The surface that the binder covers on its target, an HdeA/HdeB family protein from Paracoccus solventivorans, is largely helical, with a hydrophobic patch rich in methionine and valine bordered by charged side chains.

The target sequence is MMRNLLFACLLAALGLWPALPAHAQAVNDYPTETRVEYALACMAVNGETPESLRRCSCAIDAIADVLPYDSYVQAETVLRMRQTTGERSAMFRGSPVMEALVAELHRAEAEAEILCF

The starting design, a 93-residue minibinder, is SIAADFNEFYGYITSGDPDQDPDAVLLAEVKLRASLVKLMIELGVSREAQDAFLEKLSEKAGSPDPYDFFDRLRDILEGDQSALADFVAETIQ

Here is the predicted structure of the unmutated complex.
């Protein structure tokens, strides 16, 4: 990047700002509290050790790289509703639309498992 | 926006239309709840208080008289949204 610094500055001055070389750059838009909460829950399952802290931190970062925060919150909301009992919980379990939201999170979690564990 | 998500959901629960698509109503509820969670996180509302508030929201949405609760919530969301934190505290007491 250093050897191309003059070229990049020239393009910016002409208003021809090229798209950054990595157009598909995921922006980690997750709040710190959300990331910490995930890591704590992950460590409760995997153990309260420095290794688990490293792996669980890797996992939420990997999830954030592929799943927008809005999608994460919507999926987590469905999962929260499924934790109740009765007719409402069954509606959130039986809806293809709700299942599609949860499936996005599950795919991100599966990728995180491969990368971090 | 959160006001748009609110109006969509509130429109479903106040319309009186028995033929509404249940998946559309569920999705509108999820979108509103997710927007509320994001705002409550921004305002520093604890996870426990968030869960208690959202349970109350579900109770009111299924109740025969949801109007007082949801009209107050709408006023907050269309006005000074920072007031949500106080409304949460009042609701869960």
């Amino acid at each position: 990047m250093m050897r191309n610094l003059l070229f990049a500055c020239l393009l910016a001055a002409l208003g021809l700002w090229p798209a950054l070389p990595a157009h598909a750059q995921a922006v980690n838009d997750y709040p710190t509290e959300t990331r910490v909460e995930y890591a704590l829950a992950c460590m409760a399952v995997n153990g309260e050790t420095p290794e688990s802290l490293r792996r669980c931190s890797c996992a939420i970062d990997a999830i954030a790289d592929v799943l927008p925060y809005d999608s994460y919150v919507q999926a987590e909301t469905v999962l929260r509703m499924r934790q109740t009992t009765g007719e409402r919980s069954a509606m959130f379990r039986g809806s293809p639309v709700m299942e599609a939201l949860v499936a996005e999170l599950h795919r991100a979690e599966a990728e995180a498992e491969i990368l971090c564990f | 926006s959160i006001a748009a998500d609110f109006n969509e959901f509130y429109g479903y629960i106040t319309s009186g239309d028995p033929d509404q698509d249940p998946d559309a109503v569920l999705l509108a509820e999820v979108k509103l709840r997710a927007s509320l969670v994001k705002l409550m996180i921004e305002l520093g509302v604890s996870r426990e208080a968030q869960d208690a508030f959202l349970e109350k929201l579900s109770e009111k949405a299924g109740s025969p008289d949801p109007y007082d609760f949801f009209d107050r919530l709408r006023d907050i969301l269309e006005g000074d949204q920072s007031a949500l934190a106080d409304f949460v505290a009042e609701t869960i007491q």

The binder's second helix lays Leu26, Leu27 and Val30 against the patch around target Phe92 and Met98, while its third helix meets the charged region around target Arg80. All structures, and all effects on binding, are computed rather than measured. Each design is made from, and compared with, the best so far, called the template.

For the L27F variant, predicted affinity falls relative to the template. Binder Leu27 rests on target Val97 and Met98, whereas phenylalanine trades Met98 for Leu101. The neighbouring binder Leu26 also loses Met98, suggesting that the ring disturbs the local fit.

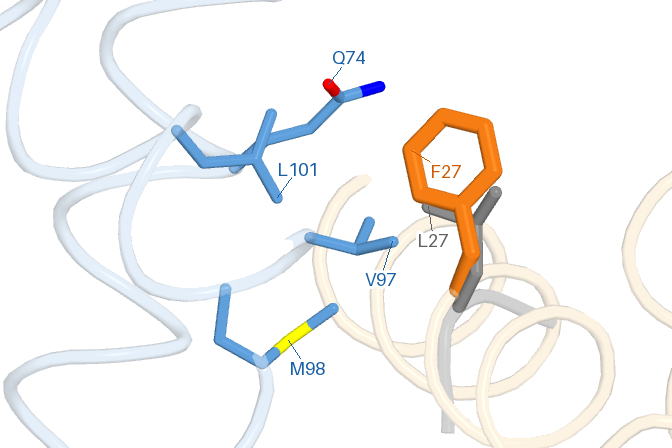
L27F beside target Gln74, Val97, Met98 and Leu101, with the old side chain gray, the new one orange and target residues blue. Only one of the repeated predictions is pictured each time, with dashes for its possible hydrogen bonds; some don't hold up in repeat predictions, and the text doesn't count them.

When A4D is tried, modelled binding holds about steady. Neither alanine nor aspartate at this site in the binder's first helix makes lasting contact with the target, and the template is unchanged.

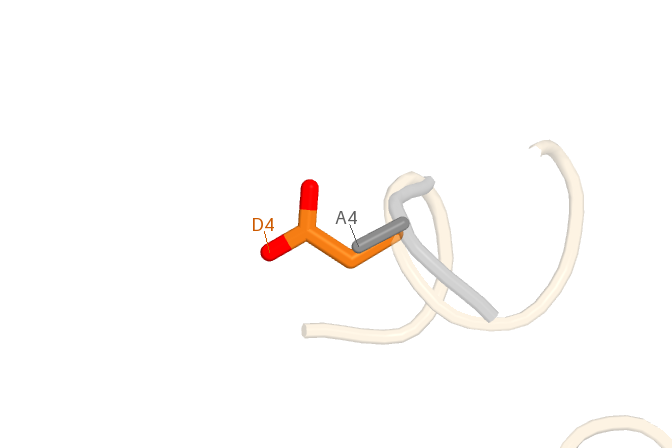
A4D, with no target residue close enough to be drawn.

With L26F, K31L and K38R together, predicted binding suffers greatly. Binder Arg38 preserves the lysine's salt bridge to target Asp70, and Leu31 settles against target Gln74. Binder Phe26, however, retains only target Met91, giving up Phe92 and Met98. That loss is a plausible cause, although no substitution is isolated here.

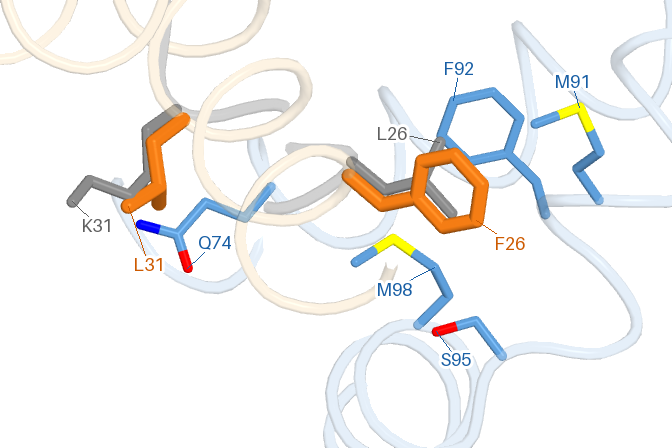
L26F and K31L with target Gln74, Met91, Phe92, Ser95 and Met98.

Under L26Q, R47Y and D51W, computed binding goes down sharply. Binder Gln26 exchanges hydrophobic packing for a hydrogen bond to target Ser95. Binder Tyr47 and Trp51 both lie against target Arg80, but the salt bridges to target Glu37, Glu76 and Arg80 are gone. The costs of lost packing and lost charge pairing cannot be separated.

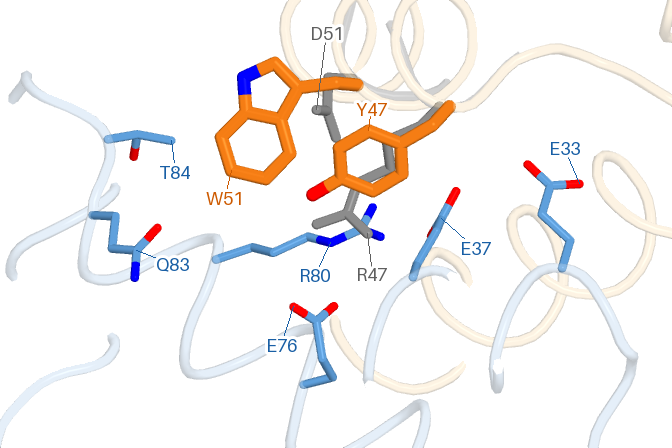
R47Y and D51W near target Glu37, Glu76 and Arg80.

For the variant combining A4D, I41M and G62A, predicted affinity rises. Binder Met41 touches target Pro31 as isoleucine does, and binder Asp4 and Ala62 have no persistent partner, so the contacts do not explain the gain. Alanine may stabilise the third helix better than glycine, or flexible methionine may fit the edge of the site more easily. All three substitutions pass into the new template.

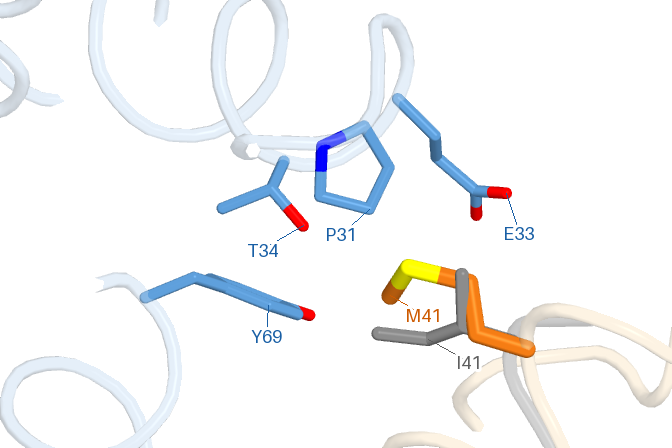
I41M with target Pro31, Glu33, Thr34 and Tyr69.

Trying L26E, A34R and M41L makes modelled binding drop steeply. The binder cannot be placed reliably, so its new contacts are unknown. In the template, Leu26 lies on the hydrophobic patch, Ala34 against target Val73 and Gln74, and Met41 on target Pro31. A carboxylate at the first site and a bulky cation at the second are probably hard to accommodate.

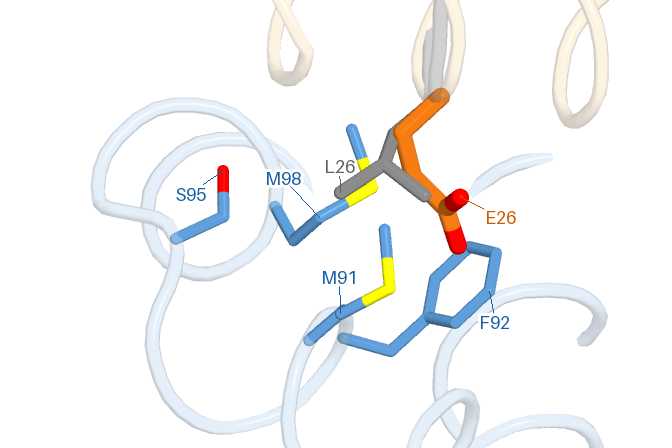
L26E, with the variant laid onto the template's pose, beside target Met91, Phe92, Ser95 and Met98.

In the case of E29H, predicted binding suffers severely. Binder Glu29 forms a salt bridge with target Arg88, whereas histidine only grazes target Met81 and Phe92. New contacts elsewhere do not compensate, which suggests that this charge pair matters considerably.

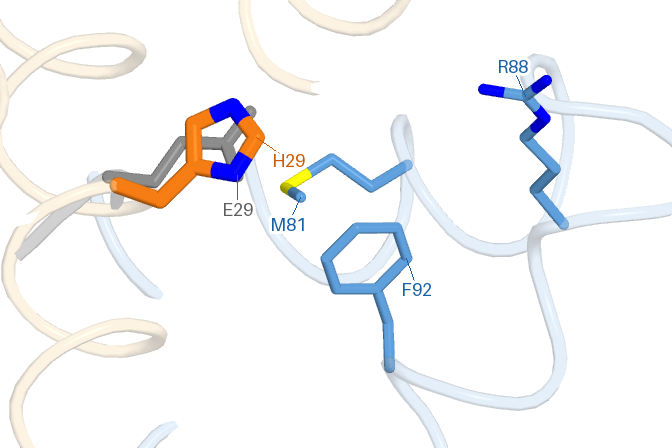
E29H with target Met81, Arg88 and Phe92.

With L27F, R33K and R47E, computed binding goes far down, and no dependable arrangement of the complex emerges. The substitutions alter binder residues that meet target Val97 and Met98, Thr77 and Met81, and Glu37 and Glu76, respectively. L27F is already unfavourable alone, but the larger loss cannot be apportioned.

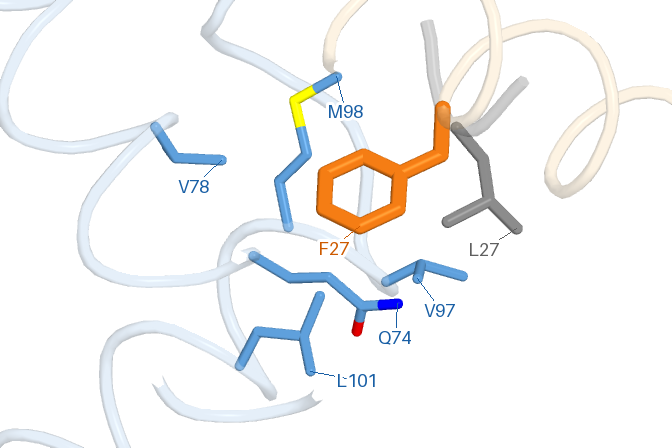
L27F with target Gln74, Val78, Val97, Met98 and Leu101.

For the V30S, K38N and S58D variant, predicted affinity falls far below the template's. Binder Val30 nestles among target Gln74, Thr77, Val78, Phe92 and Met98; the smaller, polar serine keeps only Met98 and a hydrogen bond to Gln74. Binder Asn38 hydrogen-bonds to target Tyr69 but forfeits Val73 and the Asp70 salt bridge. These losses apparently outweigh a new bridge from binder Asp58 to target Arg88.

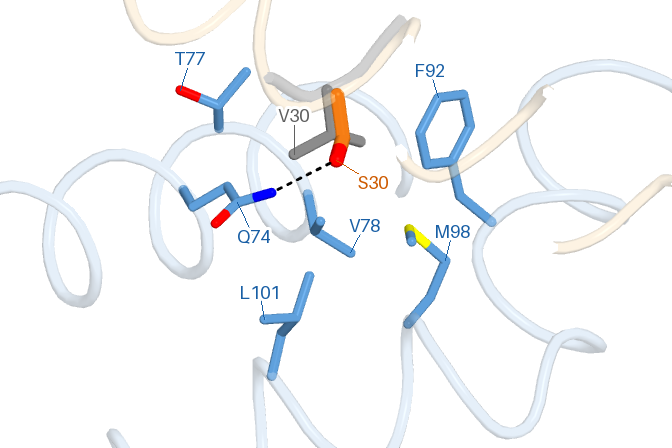
V30S among target Gln74, Thr77, Val78, Phe92 and Met98.

When D23S, R33H and S58K are tried, modelled binding drops heavily. Binder Ser23 lacks the aspartate's hydrogen bond to target Ser95, and His33 keeps target Met81 but loses Thr77. Binder Lys58 gains hydrogen bonds to target Thr84, Ser89 and the Met81 backbone, yet brings positive charge to a site near target Arg88. Any of the three could contribute.

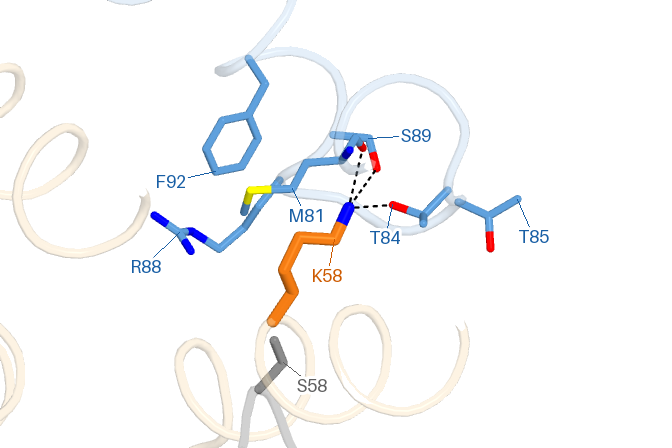
S58K with target Met81, Thr84, Arg88 and Ser89.

As for L26I, predicted binding suffers. Isoleucine meets the same target residues as leucine, Met91, Phe92 and Met98, so its contacts offer little explanation. Branching closer to the backbone may suit the helix or the patch less well.

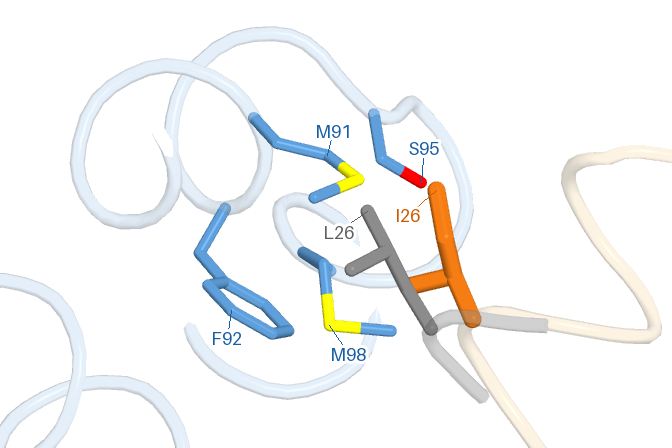
L26I with target Met91, Phe92, Ser95 and Met98.

With K31G, computed binding goes down. Binder Lys31 only brushes target Gln74, and glycine makes no lasting contact. Since so little direct interaction is lost, the likelier cost is added flexibility in the main binding helix.

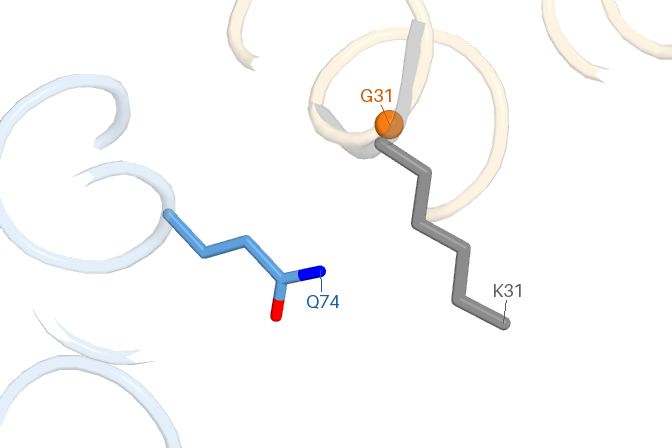
K31G beside target Gln74.

For the L27K variant, predicted affinity falls. Lysine still reaches target Val97, but neither it nor binder Leu26 now touches target Met98. The same happens with phenylalanine at this position, suggesting that leucine fits this hydrophobic edge better than either a ring or a charged chain.

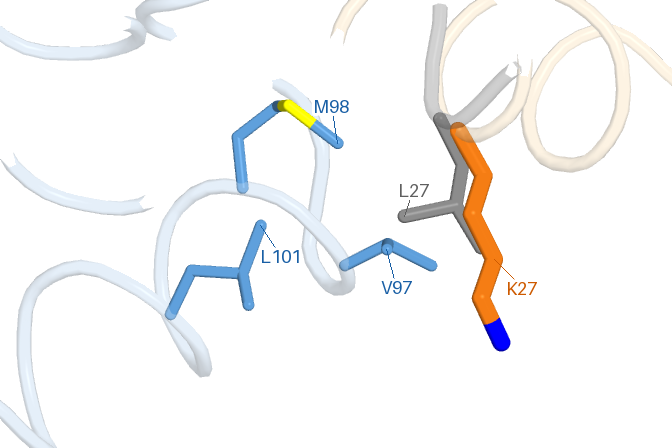
L27K with target Val97, Met98 and Leu101.

When R33L is tried, modelled binding rises. Binder Arg33 lies on target Thr77 and Met81 but holds its charge near target Arg88. Leucine keeps that packing and presumably relieves the repulsion, while binder Leu54 now also meets Met81. The contacts of binder Leu27 with target Met98 and binder Val30 with target Thr77 lapse, so neither seems essential in itself. This design becomes the template.

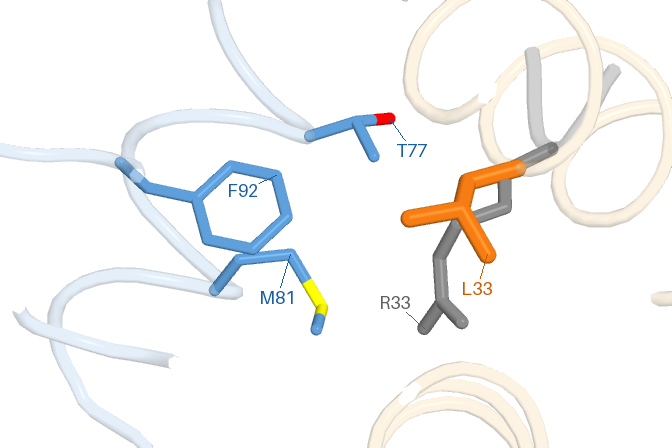
R33L with target Thr77, Met81 and Phe92.

In the case of R47E, predicted binding is essentially unaffected. Binder Arg47 bridges to target Glu37 and Glu76 but also sits near the like charge of target Arg80. Glutamate loses those bridges and scarcely reaches Arg80. Lost attraction and relieved repulsion may roughly cancel, and the template keeps arginine.

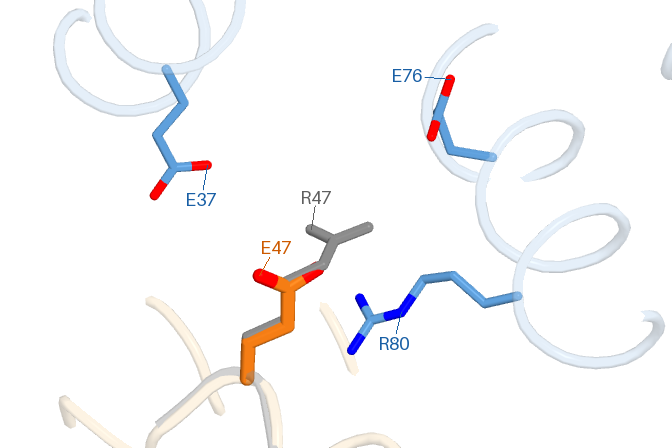
R47E with target Glu37, Glu76 and Arg80.

With L26F alone, computed binding goes down. The ring retains target Met91 and Met98 but touches Ser95 in place of Phe92. Contact with Phe92 is also lost in the earlier design containing L26F, which suggests that phenylalanine cannot sit where leucine does.

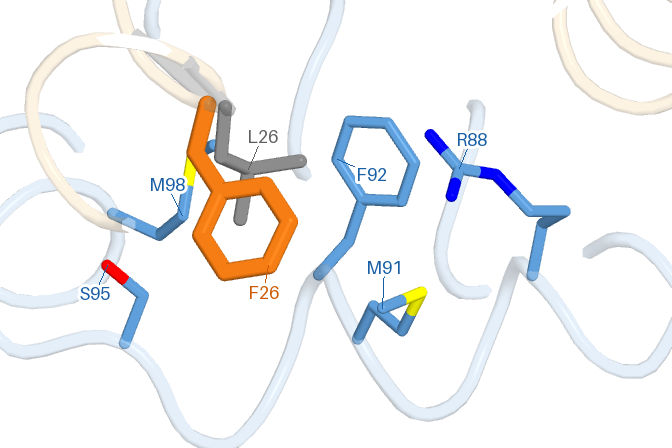
L26F with target Arg88, Met91, Phe92, Ser95 and Met98.

The best design overall carries A4D, R33L, I41M and G62A. It is predicted to bind far better than the starting design, with a confidently modelled interface.

Its sequence is SIADDFNEFYGYITSGDPDQDPDAVLLAEVKLLASLVKLMMELGVSREAQDAFLEKLSEKAASPDPYDFFDRLRDILEGDQSALADFVAETIQ

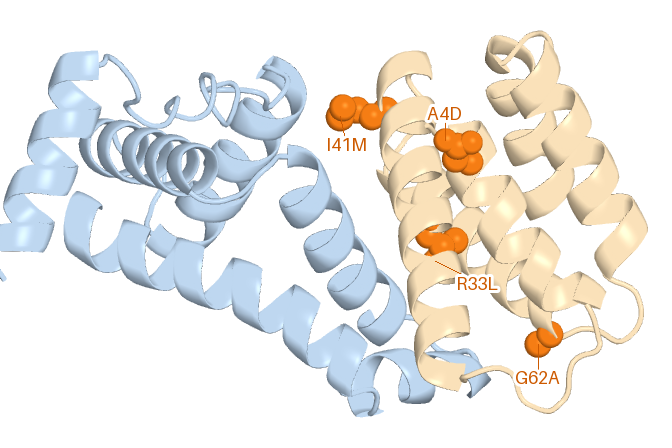
The final complex, with the target pale blue, the binder pale orange and side chains that differ from the start as orange spheres.

The predictions favour a binder whose second helix presents aliphatic side chains to the target's hydrophobic patch. Leucine is preferred to every alternative tried at binder positions 26 and 27, and to arginine at 33, where it covers target Thr77 and Met81. Binder Val30 and the small Ala34 appear to complete this face, although they are only varied alongside other substitutions.

Around this core, the best-supported polar feature is binder Glu29 paired with target Arg88. Binder Asp23, Lys38 and Asp51, facing target Ser95, Asp70 and Arg80, seem worth retaining on less direct evidence, as do binder Met41 and Ala62, while position 47 tolerates charge reversal in the final template. The predictions disfavour aromatic or polar replacements for Leu26 and Leu27, glycine within the binding helix, and positive charge close to target Arg88.